# Reshaping a minibinder's interface with a Gemmatimonadota peroxiredoxin

The surface that this binder covered on a peroxiredoxin from Gemmatimonadota was a patchwork of loops and helices. One loop exposed leucine and phenylalanine beside small hydroxyl-bearing residues, another led past an aspartate into a helix, and a third displayed two glutamates, an arginine and a tyrosine. The 78-residue minibinder laid two helices across them.

Target sequence: MTASVAPSAIPAVGSAAPDFTLASTSGEKVTLSALRGRPVLLAFFPLAFTSTCTAELCAFSDDFDVFGERGVHVLPISVDAVPSLKAFKEHYAMKVELLSDFKREASRAYGVLHEERYHSLRAYFLVDAEGVVRWTHVETVPGQHRSNEEILAEVAKLG

Starting binder: MKKLRRKLMEILFDLRQKLAEILEESGGKNSKKIITLLEKLAKFYEFLEEYGDSLSEEEFIEAFIKFIKYIFKSLRRN

Predicted starting complex, target first:
Amino acid sequence: MTASVAPSAIPAVGSAAPDFTLASTSGEKVTLSALRGRPVLLAFFPLAFTSTCTAELCAFSDDFDVFGERGVHVLPISVDAVPSLKAFKEHYAMKVELLSDFKREASRAYGVLHEERYHSLRAYFLVDAEGVVRWTHVETVPGQHRSNEEILAEVAKLG
Amino acid sequence: MKKLRRKLMEILFDLRQKLAEILEESGGKNSKKIITLLEKLAKFYEFLEEYGDSLSEEEFIEAFIKFIKYIFKSLRRN
């Protein structure tokens, strides 16, 4: 039996995004509800240092100013511990801050934790300035990720 | 059983965390060796993402043991 990659617990479009407070590579904690007033892209990724995650996050970094001009906080999240995320960010000179869901609490709240492999699925949640989920996507094919063009098109729909 | 696989994955996460802590504490010394080990660990995760669901419990354990042996050989190489 093939496993479902879209758990029924994924927050629905139109619902309130589950809140969290996570440590980040900046040394500061990030609380989602403290970011009201701007849209937030939550980009769950399985594991630092994999080829797909590297390509995805480097693309976010390359377009860091584009996302900033659109007023969007880009928050990549994985279950990696902060030291691992710092090494990842530093090695690839990434401009984005990375969030550590080490306790898997956010991954569970968003329904994207792969319980056997104990990491998140690759998944995207666009949360508007009021904390409402406006777009979701969960990748079901290893190696696939959304392009920045596709994500920015969804951001454009907010406004 | 699926619970054994999760426990084995937790061991790999602990190893990744230790390697990253060593890198941070060393002020970047030996960073190439440590980054290479982190990348090798990540390749094993990619292998499991692609093929892990098709592995029996015995095949999973064998793959894990072979990988651990591979990492130890890399650590002995200077």

All structures were modeled, so every effect on binding is a prediction rather than a measurement. Each candidate was compared with the parent sequence, the best design up to that point.

## Candidate 1: R16W and E50D

Together, R16W and E50D greatly weakened predicted binding. Arg16, on binder helix 1, had rested against target Leu47, hydrogen-bonded to the Ala48 backbone and formed a salt bridge with Asp80. Glu50, on binder helix 2, had only grazed target Pro142. The candidate could not be placed reliably on the target, and neither substitution could be blamed separately.

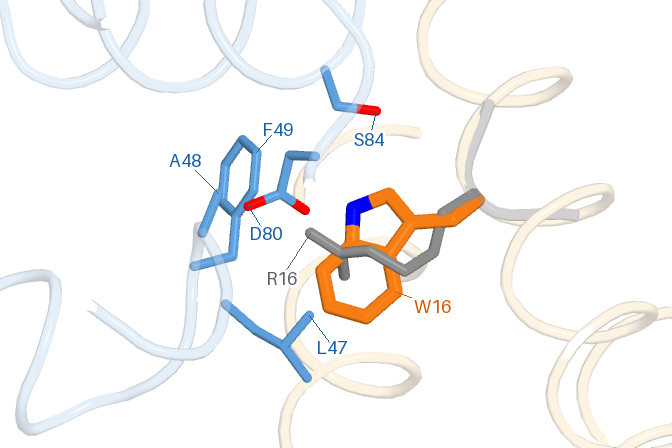
R16W near target Leu47, Ala48 and Asp80, with the old side chain gray, the new one orange and target residues blue. Throughout, dashed lines are the polar contacts of just the one model drawn; the description keeps to bonds found in a majority of the models.

## Candidate 2: R16V

With R16V swapped in, the design ended up a far weaker binder in the prediction, with no dependable bound arrangement. Valine is short, branched and uncharged, so it probably could not span the distance that arginine had covered to target Ala48 and Asp80.

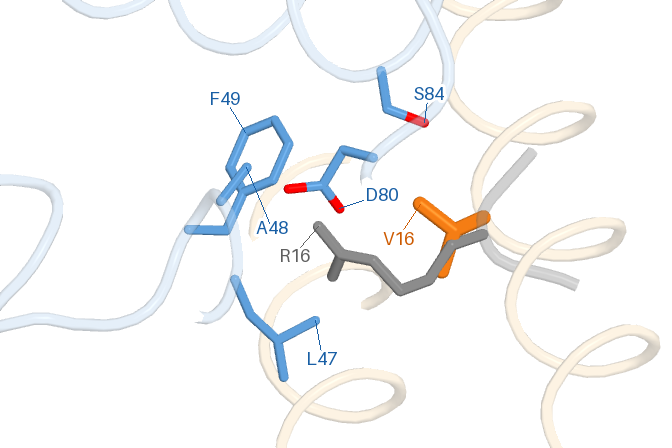
R16V near target Leu47, Ala48 and Asp80.

## Candidate 3: E10D and A42E

Within the binding region, E10D and A42E were predicted to disfavor binding severely. Binder Glu10 had touched target Tyr118 from helix 1, while binder Ala42 had nestled against target Phe49 and Thr50 from helix 2. No trustworthy complex emerged. A charged glutamate may have been hard to fit into alanine's space, although the pair did not isolate that effect.

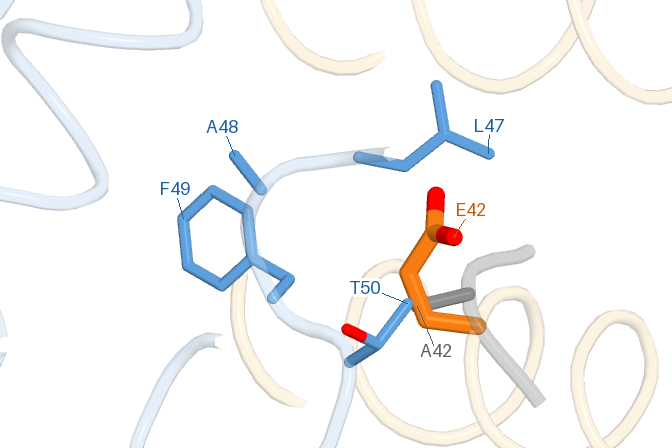
A42E near target Phe49 and Thr50.

## Candidate 4: R6N

The R6N variant was expected to bind about as well as the parent sequence. Arg6, on binder helix 1, had engaged the charge and backbone of target Glu115 and leaned on Tyr118, but lay near the target's positive Arg108. Asparagine instead hydrogen-bonded to the backbone of target Glu116. Binder Arg5 and Met9 lost contacts while Phe13 and Gln17 gained some, suggesting an even trade. The starting design stayed in place.

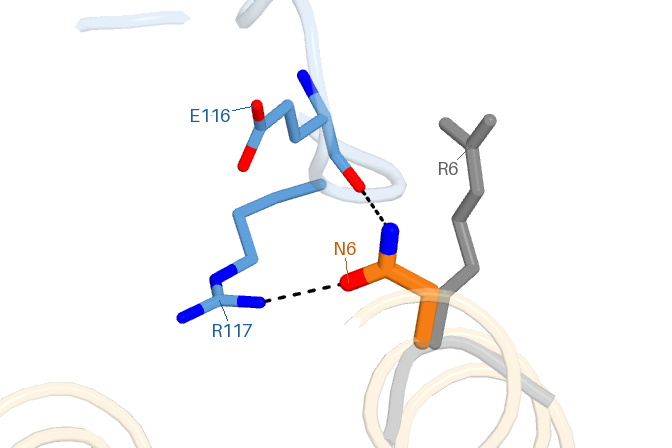
R6N near target Glu116 and Arg117, with the old binder laid onto the new pose.

## Candidate 5: M9Y

M9Y strengthened predicted binding. Methionine on binder helix 1 had met target Arg117, whereas tyrosine lay against both Glu116 and Arg117. Its broad ring plausibly covered more of this charged loop. Binder Phe13 also traded target Tyr118 for Asp80 and Phe102, and binder Arg5 lost its salt bridge to target Glu116. M9Y entered the parent sequence.

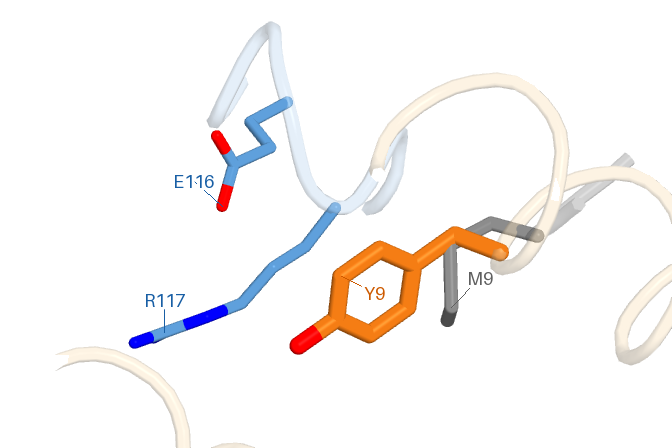
M9Y beside target Glu116 and Arg117.

## Candidate 6: R6D

Swapping in R6D gave a weaker predicted binder. Arginine's bonds to target Glu115 and Tyr118 disappeared, and aspartate only brushed target Glu116. Since neutral asparagine had been tolerated earlier, the likely problem was bringing a negative charge toward two glutamates.

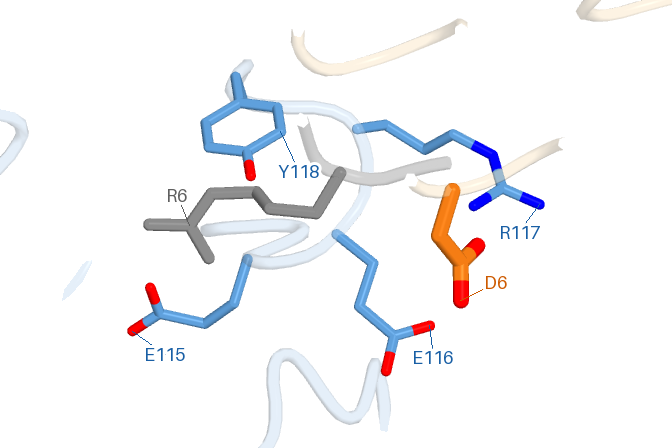
R6D beside target Glu115, Glu116 and Tyr118.

## Candidate 7: L38V and A42N

On the binding face of helix 2, L38V and A42N strongly disfavored modeled binding. Valine retained leucine's contact with target Phe49. Asparagine kept alanine's contacts with target Phe49 and Thr50 and even added a hydrogen bond to the Phe49 backbone. These contacts did not explain so large a loss, though crowding at binder position 42 was one possibility.

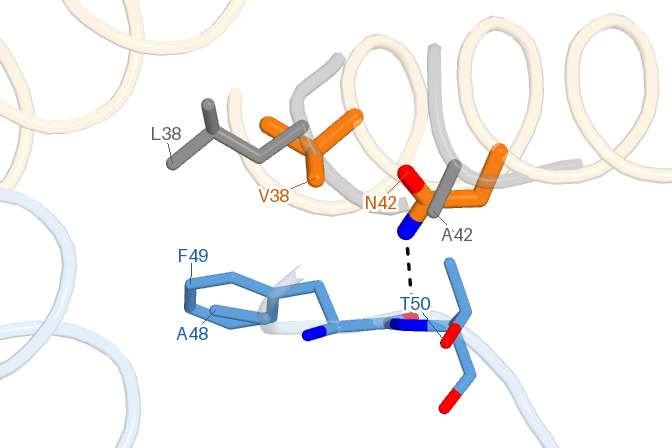
A42N and L38V beside target Ala48, Phe49 and Thr50.

## Candidate 8: E46I

As for the E46I variant, it was predicted to bind far worse. Glu46, on binder helix 2, had hydrogen-bonded to both the side chain and backbone of target Ser51. Isoleucine preserved contact with target Thr50, but a hydrocarbon side chain cannot accept hydrogen bonds, which probably cost the helix a polar anchor. Binder Phe13 also drew away from target Asp80 and Phe102.

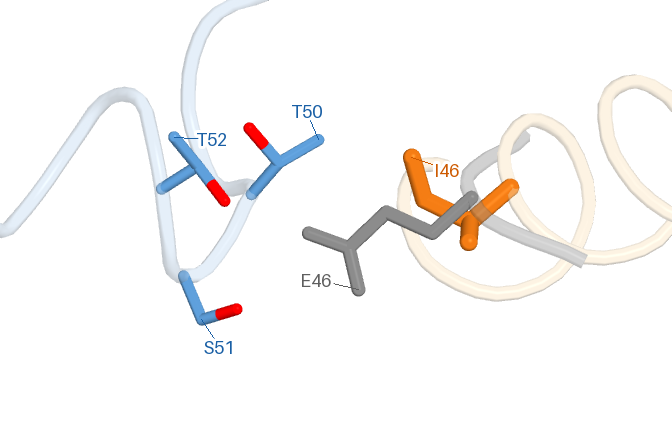
E46I beside target Thr50, Ser51 and Thr52.

## Candidate 9: E10D

E10D left predicted binding essentially unchanged. Aspartate kept the charge but, being a carbon shorter, scarcely reached target Tyr118. Binder Arg6 also lost its salt bridge to target Glu115 and its hydrogen bond to Tyr118. Those interactions appeared dispensable here, but the substitution was not kept.

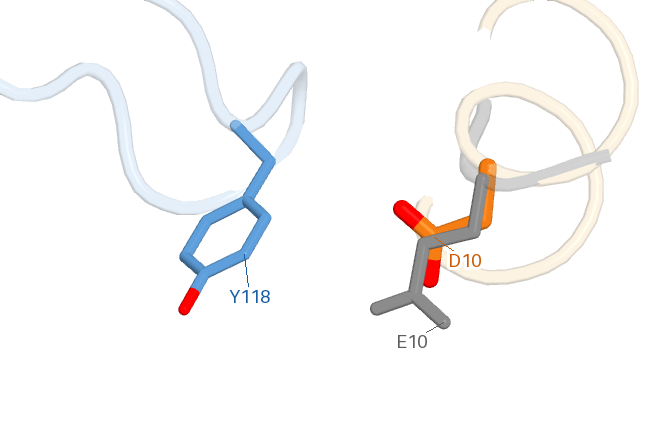
E10D beside target Tyr118.

## Candidate 10: R16W

With R16W alone, the design ended up a weaker binder in the model. Tryptophan still lay against target Leu47 but gave up arginine's bonds to Ala48 and Asp80, and binder Tyr9 and Phe13 shed some of their contacts. A bulky, rigid ring seemed a poor replacement for a slender, flexible chain.

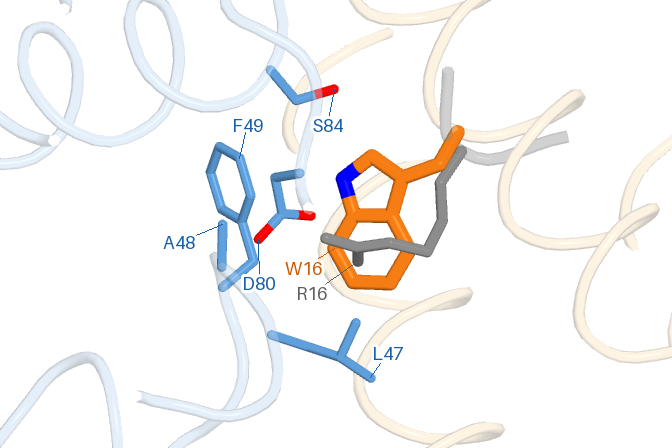
R16W beside target Leu47, Ala48 and Asp80.

## Candidate 11: F13L

F13L, on the binding face of helix 1, had a neutral influence on predicted binding. Phenylalanine had touched target Val79, Asp80, Phe102 and Arg104, while leucine settled against target Leu47 and Tyr118. This patch apparently offered a hydrophobic side chain more than one way to fit. The parent sequence kept Phe13.

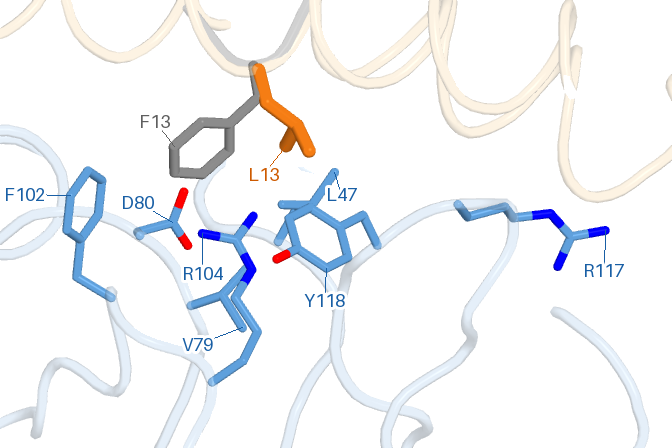
F13L among target Leu47, Val79, Asp80, Phe102, Arg104 and Tyr118.

## Candidate 12: E10D and E46V

The variant carrying E10D and E46V was expected to bind worse. Binder Asp10 again hardly reached target Tyr118, and binder Val46 lost glutamate's hold on target Thr50 and Ser51. The salt bridge from binder Asp53 to target Arg117 also vanished. Because E10D alone had been neutral in this parent sequence, E46V was the likelier cause, again pointing to the hydrogen bonds with target Ser51.

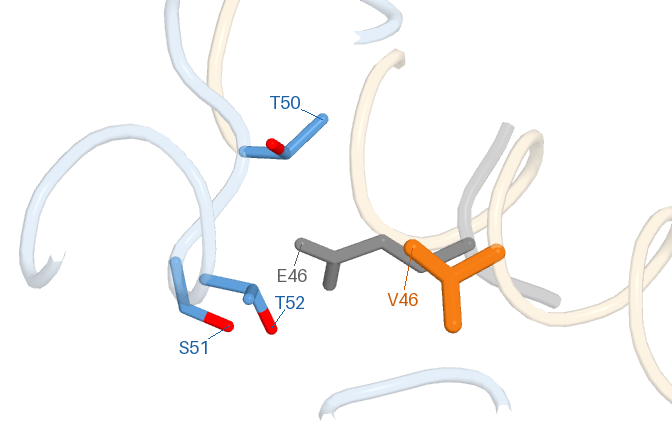
E46V near target Thr50, Ser51 and Thr52.

## Candidate 13: L38I

L38I strengthened computed binding. Both leucine and isoleucine rested against target Phe49 from binder helix 2, and no other contacts changed, so the contacts offered no explanation. Moving the side chain's branch nearer the backbone may have improved its fit against the ring. L38I joined M9Y in the parent sequence.

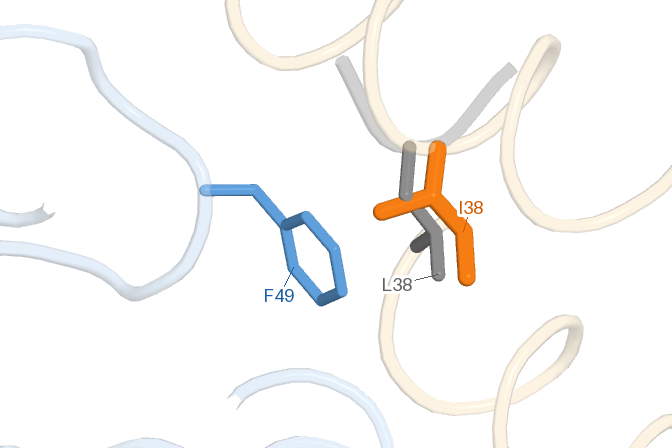
L38I beside target Phe49.

## Candidate 14: L4M

Swapping in L4M gave a design predicted to bind much like the parent sequence. Neither side chain made lasting contact with the target from this spot early in binder helix 1, so exchanging one hydrophobic residue for another presumably mattered little. Leucine was retained.

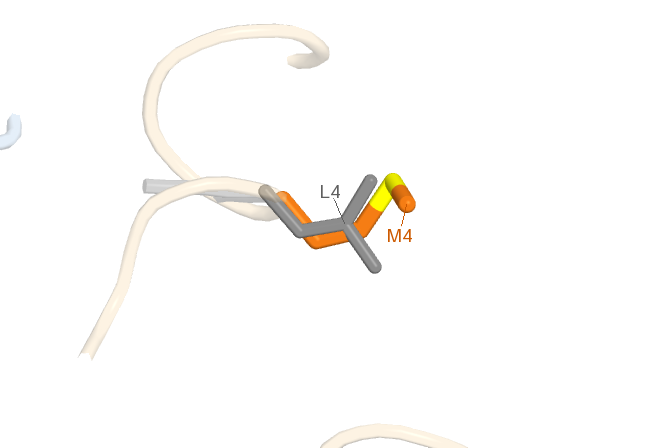
L4M, with no target residue close enough to be drawn.

## Candidate 15: R16Q and A20R

Within the binding region of helix 1, R16Q and A20R disfavored predicted binding. Binder Gln16 only skimmed target Leu47. Binder Arg20, replacing an alanine that had sat against target Pro83 and Ser84, took over the bonds to target Ala48 and Asp80 and added one to Ser84. Meanwhile, binder Glu24 lost its salt bridge to target Lys86, and binder Ile35 left target Phe49. Moving the arginine one turn along the helix thus appeared to preserve its bonds at a cost elsewhere.

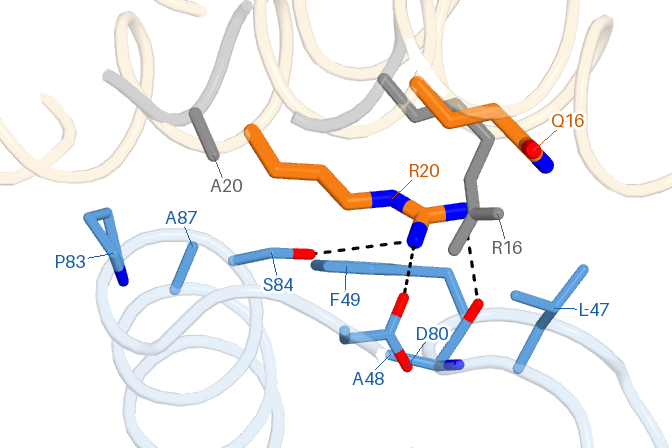
A20R and R16Q near target Leu47, Ala48, Asp80, Pro83 and Ser84.

## Candidate 16: M1S and Y45D

As for the variant with M1S and Y45D, it was predicted to bind better. Binder position 1, in the terminal loop, made no persistent target contact before or after. Tyr45, on binder helix 2, had touched target Leu47, Thr50 and Arg117 and hydrogen-bonded to His119, whereas aspartate kept only the Leu47 contact. Binder Arg16 also lost its salt bridge to target Asp80. These losses did not account for the improvement, and neither substitution was tested alone. Both entered the parent sequence.

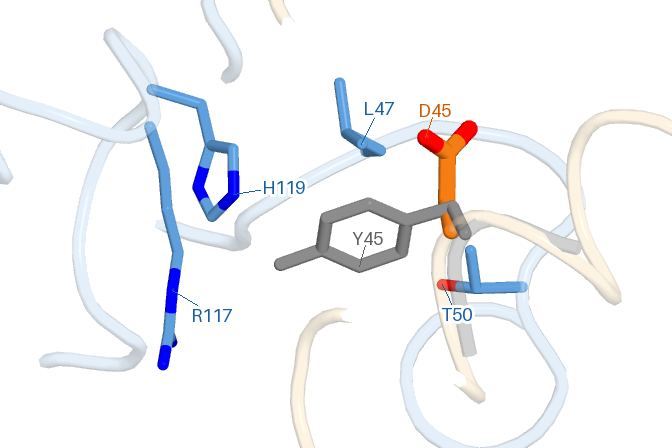
Y45D near target Leu47, Thr50, Arg117 and His119.

## Candidate 17: R6H and E21I

R6H and E21I together left modeled binding about the same. Binder His6 gave up arginine's salt bridge but hydrogen-bonded to the backbones of target Glu115 and Glu116 and stayed against Tyr118. Farther along helix 1, binder Ile21 touched target Pro83 as glutamate had. Neither position seemed to need its original charge, and the pair was not carried forward.

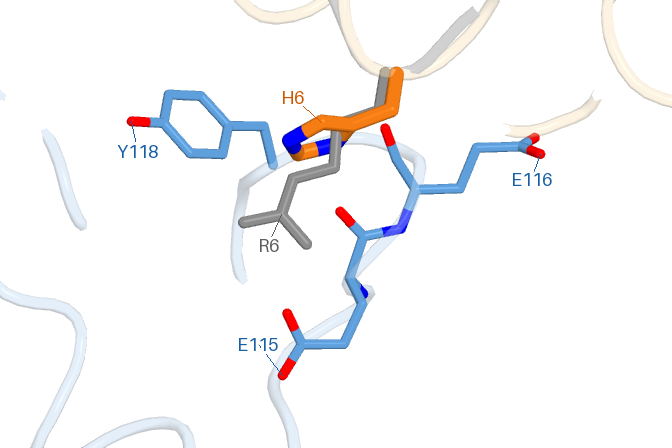
R6H beside target Glu115, Glu116 and Tyr118.

## Candidate 18: K2G and R5Q

With K2G and R5Q swapped in, the design became a weaker predicted binder. Binder position 2 remained at the fringe of target Glu116, while binder Gln5 lost most of arginine's contact with it. Removing two positive charges may have reduced attraction to the acidic loop, and glycine may have loosened the start of binder helix 1. The two effects could not be separated.

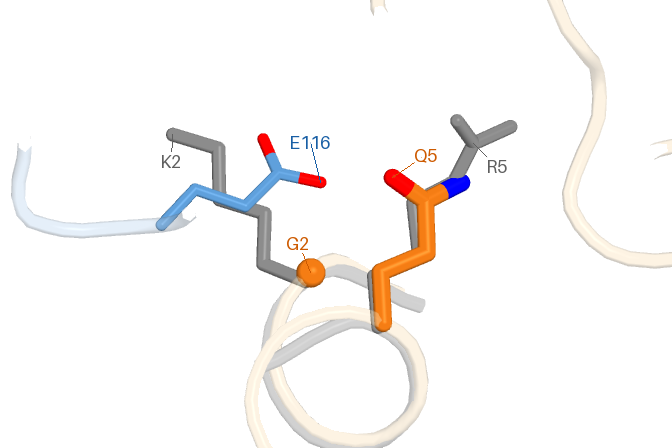
R5Q and K2G near target Glu116.

## Candidate 19: R16M

Within the binding region, R16M had a neutral influence on predicted binding. Arginine, already without its salt bridge in this parent sequence, had hydrogen-bonded to the backbone of target Ala48, which methionine only brushed. New hydrogen bonds from binder Glu39 to target Tyr92 and from binder Glu46 to the target's Thr52 backbone may have compensated. Methionine also shares arginine's long, flexible shape, though the changed parent sequence complicated comparison with earlier replacements. Arginine stayed.

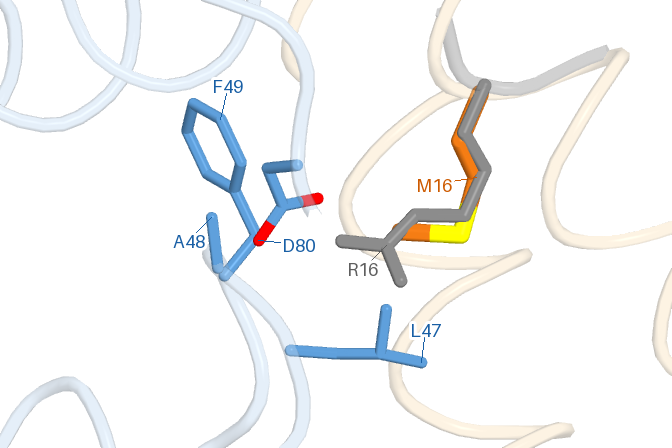
R16M near target Leu47, Ala48 and Asp80.

## The resulting design: M1S, M9Y, L38I and Y45D

Candidate 16 was the best design overall. It was predicted to bind far better than the starting binder, and its interface was modeled with confidence.

Final binder: SKKLRRKLYEILFDLRQKLAEILEESGGKNSKKIITLIEKLAKFDEFLEEYGDSLSEEEFIEAFIKFIKYIFKSLRRN

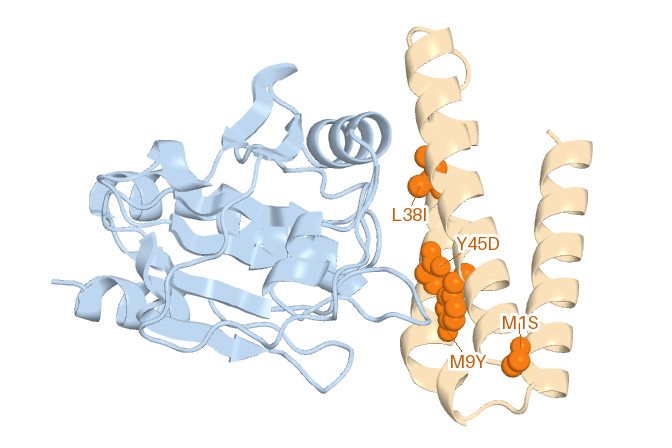
The whole final complex, with the target pale blue, the binder pale orange and the side chains changed by M1S, M9Y, L38I and Y45D as orange spheres.

## What this target wanted from a binder

On binder helix 2, the predictions favored hydrophobic side chains around target Phe49, supplied by binder Ile35 and Ile38, with isoleucine preferred to leucine at position 38. They also favored a hydrogen-bond acceptor, binder Glu46, facing target Ser51, where isoleucine and valine fared poorly. Alanine looked safest at binder position 42, although larger residues were tried only in pairs. Binder Asp45 was favored in combination with Ser1, for reasons that remained unclear.

On binder helix 1, the predictions favored tyrosine at position 9, covering target Glu116 and Arg117. Either phenylalanine or leucine served as the hydrophobic residue at binder position 13. Binder position 16 appeared to suit a long, flexible arginine or methionine, while position 6 accepted positive or neutral polar side chains.

The changes to avoid in the binder, according to the predictions, were valine or tryptophan at position 16, shifting that arginine to position 20, branched hydrocarbons at position 46 and, facing the target's acidic loop, adding aspartate at position 6 or replacing Lys2 and Arg5 together with glycine and glutamine.